# Engineering a nanobody against a bacterial DUF4143 domain-containing protein

The starting design is a nanobody that lies across a largely hydrophobic face of its target, a bacterial DUF4143 domain-containing protein. All structures and outcomes here are computed predictions, plausible but untested.

Target sequence: MCHFLSDVEGYKTDLHFLRDVEGREVDFLVTENRRPWFAVEVKAGSKEVSKNLTYFGQRLEIPFRYQVVSEKDVDIRKDTVRIISLDRFLVSLV

Starting design: DVQLQASGGGSVQAGGSLRLSCVASQNISTILLMGWYRQVPGSQRERVALIFGRRIFYAGSVEGRFTISRDNAKNSIYLQMNNLKPEDSAVYYCRALKFRSYWGQGTQVTVSS

Numbering is sequential along each chain and follows no antibody scheme. In CDR1, Leu32 rests on target Phe28 and Leu33 on target Leu90. In CDR2, Phe52 and Phe57 cover a patch spanning strands and a helix, while Arg55 forms a salt bridge with target Asp27. Framework Arg47 pairs with target Asp87, and CDR3 lies along the target's C-terminal end.

Each step changes the parent sequence, meaning the best design so far, and only improvements are carried forward.

## Step 1

The variant with valine in place of Leu33, phenylalanine in place of Leu50 and leucine in place of Arg95 is predicted to be a weaker binder than the parent sequence. All three original residues meet target Leu90, the leucines through their side chains and Arg95 through a hydrogen bond to its backbone. The variant has no reliable placement, so no single change can be blamed.

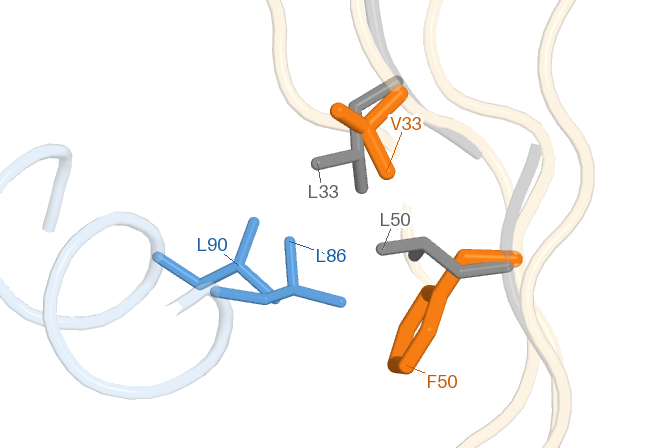
Phenylalanine for Leu50 and valine for Leu33 are overlaid on the parent's pose, with old side chains gray, new ones orange and target Leu86 and Leu90 blue. Dashes in these pictures mark polar contacts in a single prediction; a bond that most other predictions lack is treated as absent in the text.

## Step 2

With leucine in place of Ser29 and valine in place of Phe57, predicted affinity stands below that of the parent sequence. Ser29 has no lasting contact, whereas Phe57 spans target Val42 and Leu86. Valine may be too short to do the same, but the variant's position is uncertain.

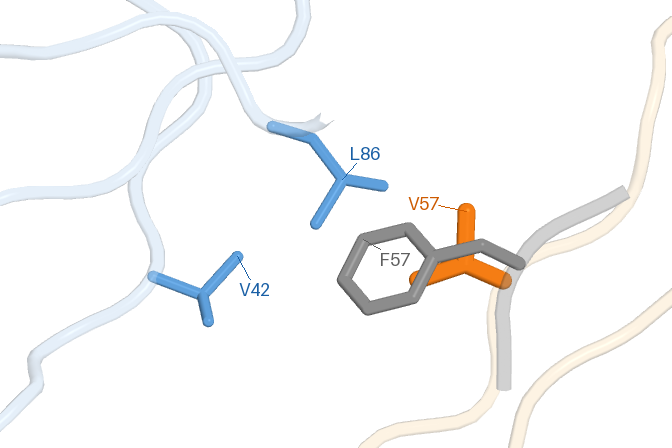
Valine replaces Phe57 near target Val42 and Leu86.

## Step 3

The variant with phenylalanine in place of Leu32 is expected to bind more tightly, and becomes the parent sequence. Leucine reaches only target Phe28, while the ring also meets Leu15, Phe38 and Leu93. Fuller burial of this hydrophobic patch probably outweighs the loss of Arg47's contact with target Leu86.

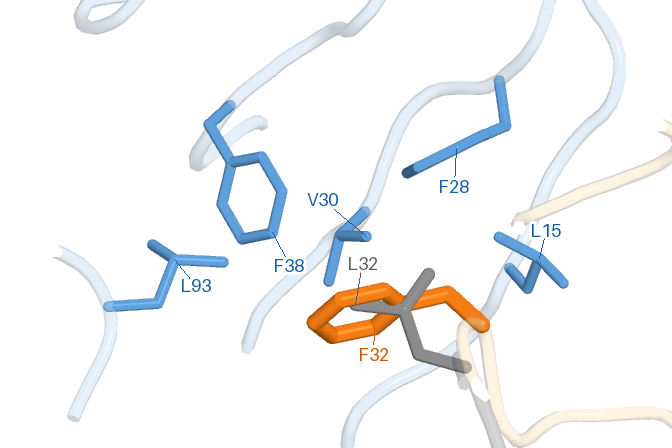
Phenylalanine replaces Leu32 among target Leu15, Phe28, Val30, Phe38 and Leu93.

## Step 4

Asparagine in place of Thr30, with lysine in place of Phe99, makes the predicted interaction far stronger, and both are carried forward. Thr30 only grazes target Leu15; asparagine hydrogen-bonds to that residue's backbone and to target Asp14. In CDR3, lysine keeps phenylalanine's contacts with target Tyr11 and Thr13 and adds a hydrogen bond to the Tyr11 backbone. Polar partners appear to suit this region, though the credit is shared.

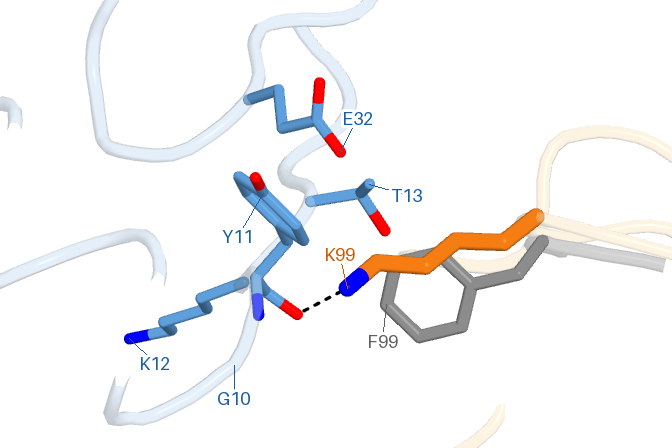
Lysine replaces Phe99 near target Tyr11, Thr13 and Glu32.

## Step 5

With leucine in place of both Ser29 and Phe52, the binder is predicted to bind about equally well, so the parent sequence stays. Either residue at 29 merely brushes target Leu15. Leu52 keeps target Phe28 and Phe89 but gives up Val40, Val42, Val68 and Leu86, a loss with surprisingly little apparent cost.

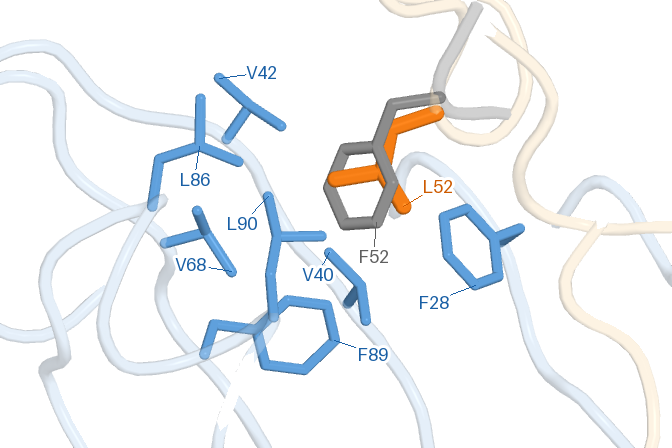
Leucine replaces Phe52 beside target Phe28, Val40, Leu86 and Phe89.

## Step 6

Lysine in place of Leu50, with tryptophan in place of Phe52, counts as a large loss for predicted binding. No dependable pose emerges. Lysine may bring an unpaired charge near target Leu86 and Leu90, which Leu50 lightly touches, and tryptophan may crowd the space Phe52 fills.

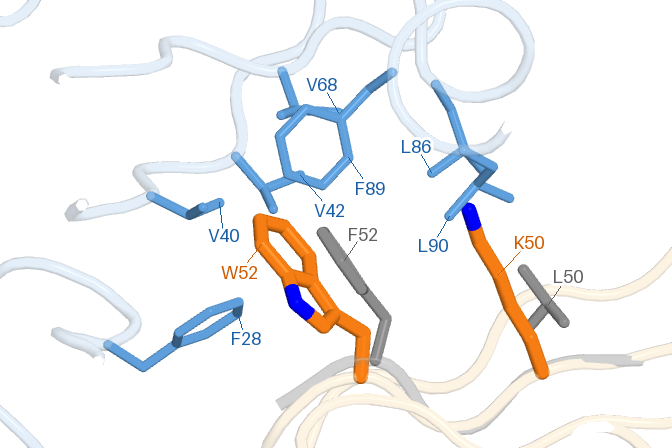
Tryptophan for Phe52 and lysine for Leu50 are overlaid on the parent's pose near target Phe28, Leu86 and Leu90.

## Step 7

Methionine in place of Phe32, isoleucine in place of Leu33 and arginine in place of Lys98 give a variant predicted to be a far weaker binder. Met32 meets target His16 and Phe28 but abandons the rest of the ring's patch. Ile33 adds target Phe28, and Arg98 loses a faint contact with target Thr13. The binder shifts and the hydrogen bonds from Asn30 and Lys99 disappear, suggesting that the ring helps hold them in register.

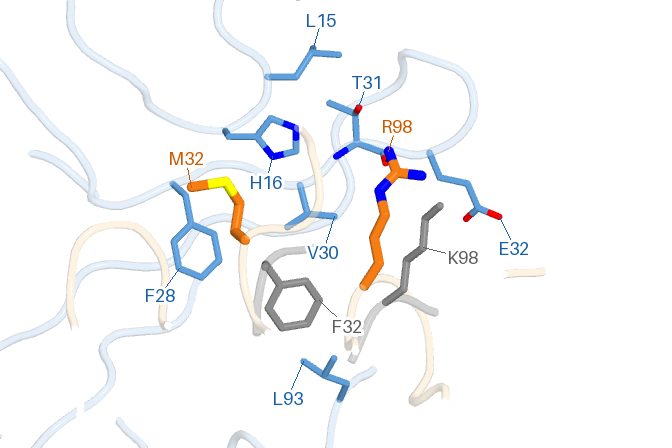
Methionine replaces Phe32 and arginine replaces Lys98, with target Leu15, His16, Phe28 and Glu32 shown.

## Step 8

With leucine in place of Phe52 alone, predicted affinity stands about level with that of the parent sequence, which is retained. Leucine again keeps only target Phe28 and Phe89, while Leu50 settles against target Leu90. Position 52 seems not to need a ring.

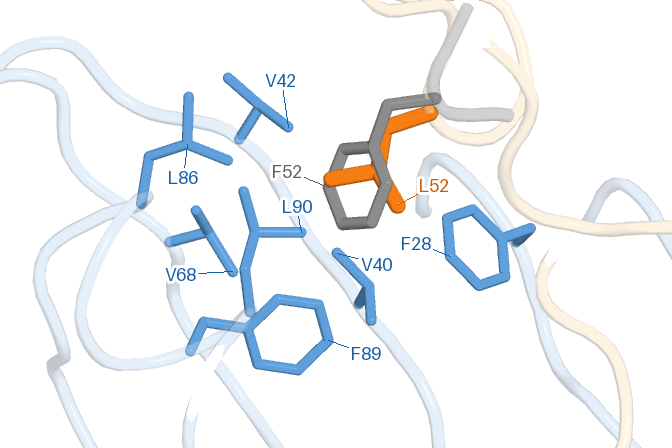
Leucine replaces Phe52 near target Phe28, Phe89 and Leu90.

## Step 9

The variant with threonine in place of Leu33 and valine in place of Lys99 is expected to bind about as well as the parent sequence, and is not kept. Thr33 scarcely reaches target Leu90, but Leu50 and Phe52 close onto it, perhaps compensating. Val99 still touches target Tyr11 without the hydrogen bond, so that bond appears dispensable.

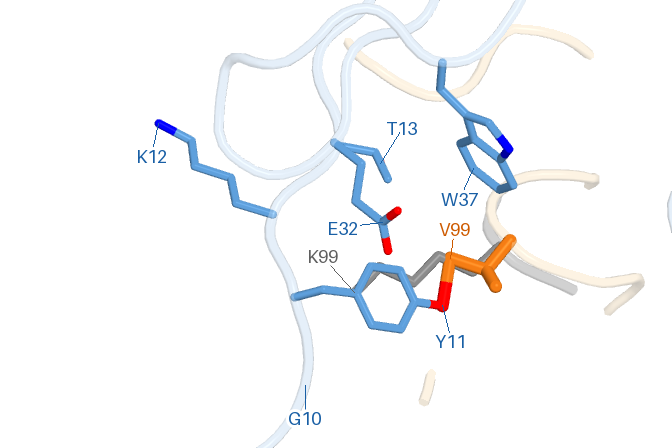
Valine replaces Lys99 near target Tyr11, Thr13 and Glu32.

## Step 10

Lysine in place of Leu33, with tyrosine in place of Gly53, makes the predicted interaction far weaker. The variant cannot be placed with confidence. Lysine would set a charge against target Leu90, and Gly53, just touching target Phe28, may have no room for a ring.

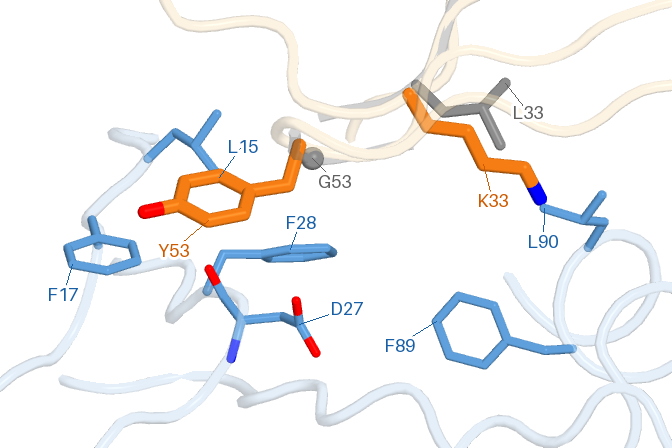
Tyrosine for Gly53 and lysine for Leu33 are overlaid on the parent's pose near target Phe28 and Leu90.

## Step 11

With leucine in place of Phe32, tyrosine in place of Leu97 and phenylalanine in place of Lys99, the binder is predicted to bind far worse. Tyr97 keeps target Leu93, but Leu32 retains only target Phe28, and Phe99 leaves target Tyr11 for Asp7 and Val8 while still touching Thr13. The binder moves, and Asn30 loses its bond to target Asp14. New contacts along the target helix apparently do not compensate.

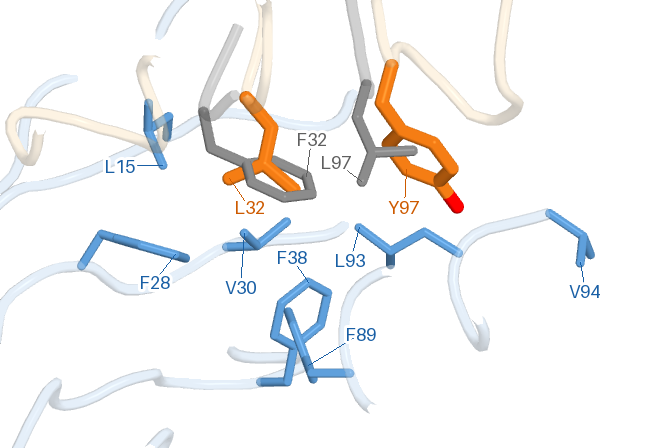
Leucine replaces Phe32 and tyrosine replaces Leu97 near target Phe28, Phe38 and Leu93.

## Step 12

Tryptophan in place of Arg100 counts as roughly neutral for predicted binding, and is not kept. Neither side chain holds a steady contact, and bulk that buries nothing probably contributes little. Neighboring Lys99 trades its contact with target Thr13 and its Tyr11 hydrogen bond for a salt bridge with target Glu32.

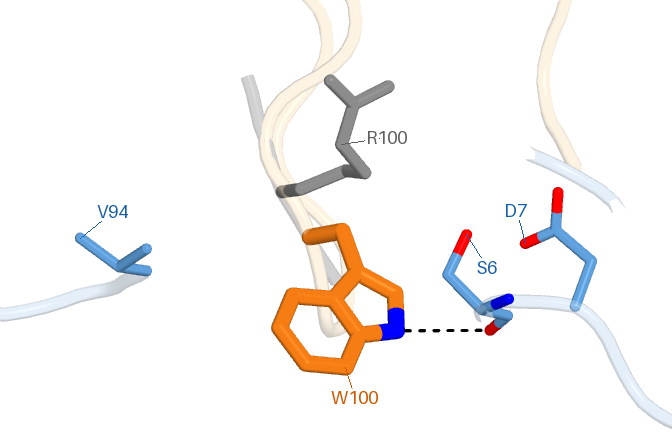
Tryptophan replaces Arg100, with target Ser6, Asp7 and Val94 shown.

## Step 13

The variant with leucine in place of Phe52 and tyrosine in place of Arg55 is predicted to be a far weaker binder. Leu52, now touching only target Phe28, is tolerated alone, so suspicion falls on tyrosine. It lies against target Asp27 and Val42 but cannot form a salt bridge. Arg54 takes over that pairing, the binder shifts, and Asn30 loses its hydrogen bonds.

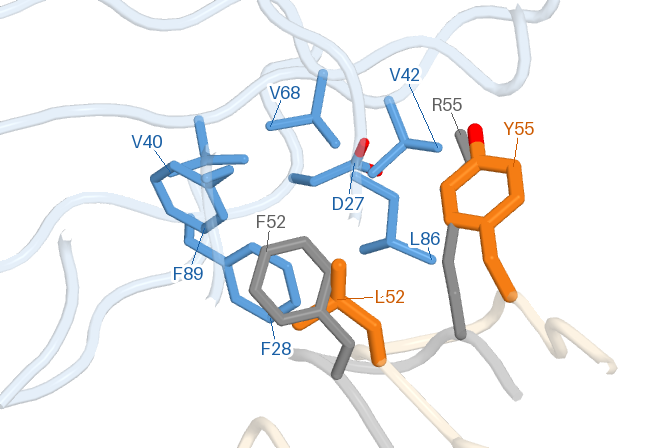
Leucine replaces Phe52 and tyrosine replaces Arg55 near target Asp27, Phe28 and Val42.

## Step 14

With phenylalanine in place of Asn30, predicted affinity stands below that of the parent sequence. The ring only skims target Thr13, Asp14 and Leu15, and cannot hydrogen-bond as the amide does. Although Lys99 gains a salt bridge with target Glu32, this single change suggests that Asn30's bonds matter.

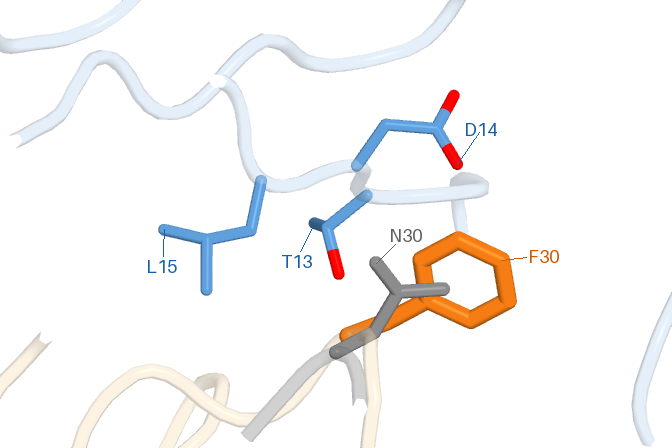
Phenylalanine replaces Asn30 beside target Thr13, Asp14 and Leu15.

## Step 15

The variant with serine in place of Ile31 and glutamate in place of Lys99 is expected to bind far less tightly. It finds no reliable pose. Glutamate may be repelled by target Glu32, a partner available to lysine. Ile31 hardly contacts target Leu15 but might support the shape of CDR1.

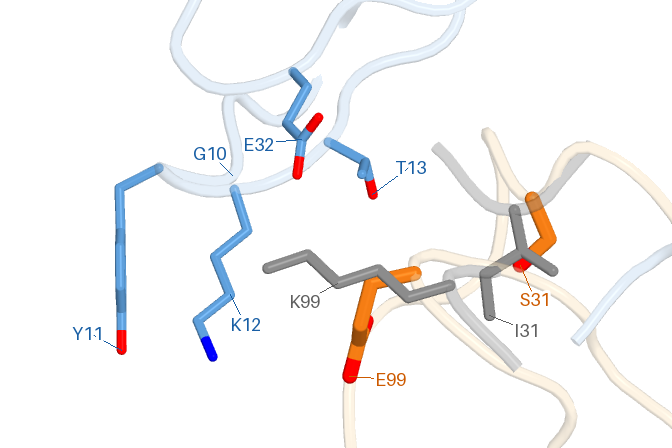
Glutamate replaces Lys99 and serine replaces Ile31, with target Tyr11, Thr13 and Glu32 shown.

## Step 16

Tryptophan in place of Arg55 makes the predicted interaction far weaker, leaving no trustworthy pose. Arginine both lies along target Val42 and pairs with target Asp27. Like tyrosine, tryptophan offers surface without charge, which points to a need for the salt bridge or for a flexible side chain.

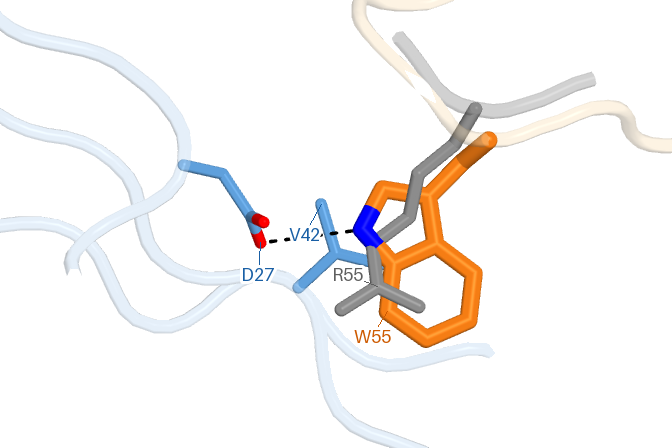
Tryptophan replaces Arg55 near target Asp27 and Val42.

## Step 17

With leucine in place of Phe32 and phenylalanine in place of Lys99, the binder is predicted to bind far worse. These reversions leave Leu32 touching only target Phe28, and Phe99 only target Thr13. The pose shifts and Asn30 again loses target Asp14, so asparagine alone seems unable to secure this region.

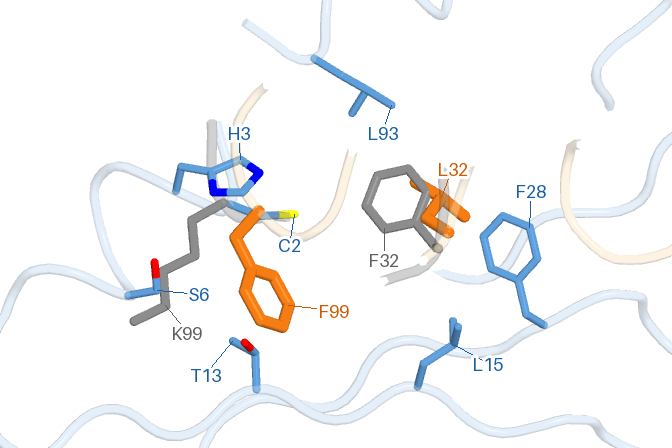
Phenylalanine replaces Lys99 and leucine replaces Phe32 near target Thr13, Leu15 and Phe28.

## Step 18

Tyrosine in place of Phe32, leucine in place of Gly53 and arginine in place of Lys98 count as a large loss for predicted binding. The variant's position is unresolved. A hydroxyl may fit poorly in Phe32's hydrophobic patch, or leucine may crowd target Phe28, but the changes cannot be separated.

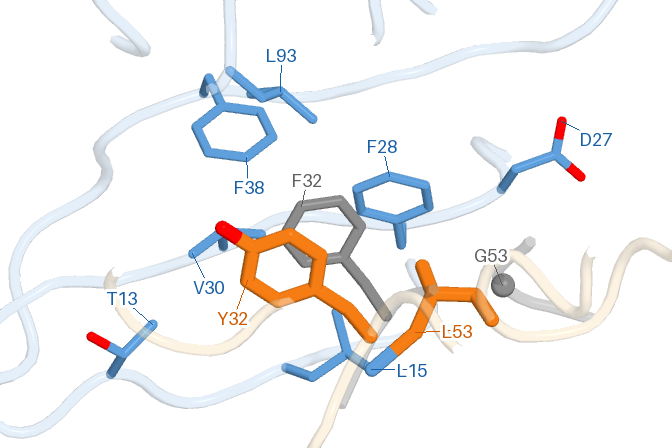
Tyrosine replaces Phe32 and leucine replaces Gly53 near target Asp27, Phe28 and Phe38.

## Step 19

The variant with alanine in place of Leu33, leucine in place of Phe52 and isoleucine in place of Leu97 is predicted to be a stronger binder, and all three changes are kept. Ala33 lets go of target Leu90, Leu52 retains only target Phe28, and Ile97 moves from target Leu93 to Leu90. Meanwhile Leu50 settles onto target Leu86 and Leu90, and Arg47 regains Leu86. Smaller side chains may let the target helix sit more snugly, although Leu52 alone brings no predicted gain.

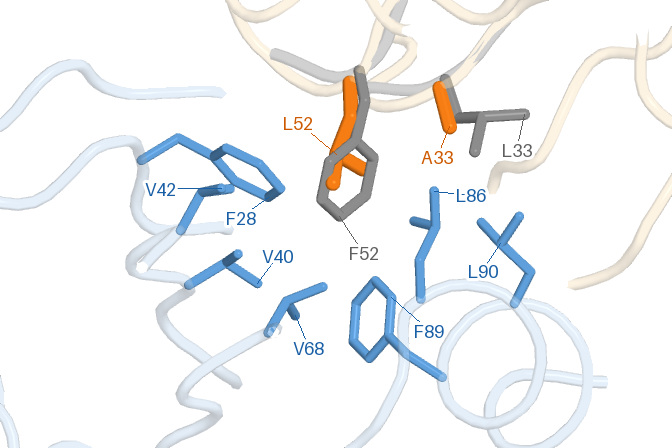
Leucine replaces Phe52 and alanine replaces Leu33 near target Phe28, Leu86 and Leu90.

## The resulting design

The best design combines Asn30, Phe32, Ala33, Leu52, Ile97 and Lys99. It has a confidently modelled interface and is predicted to bind far better than the starting design.

Final sequence: DVQLQASGGGSVQAGGSLRLSCVASQNISNIFAMGWYRQVPGSQRERVALILGRRIFYAGSVEGRFTISRDNAKNSIYLQMNNLKPEDSAVYYCRAIKKRSYWGQGTQVTVSS

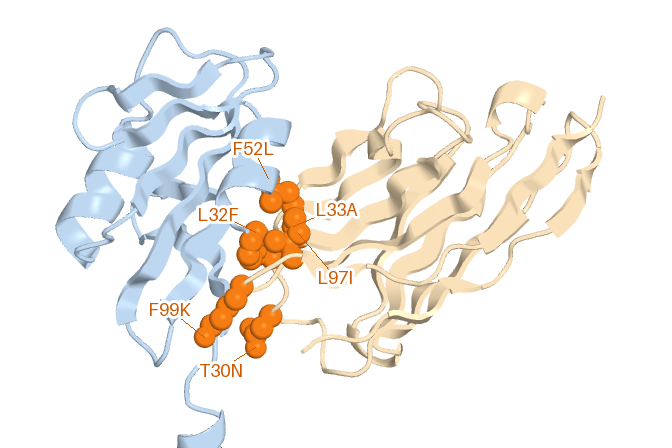
The final complex shows the target in pale blue, the binder in pale orange and the changed side chains as orange spheres.

## What the target wants from a binder

The predictions favor a hydrophobic center with polar anchors around it. At the center, binder position 32 prefers phenylalanine, which in the final design meets target Phe28, Val30, Phe38, Phe89 and Leu93. Leu50, Phe57 and Ile97 together cover target Leu86 and Leu90. More bulk is not always helpful: leucine suffices at 52, and alanine suits 33 alongside Leu52 and Ile97.

Around the center, the favored residues are asparagine at 30 for target Asp14 and the Leu15 backbone, and arginine at 55 for target Asp27. Arg47 pairs with target Asp87 and Lys99 with target Glu32, although position 99 appears to tolerate valine.

The predictions argue most directly against aromatic rings at 30 or 55 and leucine at 32. On weaker evidence, from combined changes, they also discourage lysine at 33 or 50, glutamate at 99 and bulky replacements for Gly53.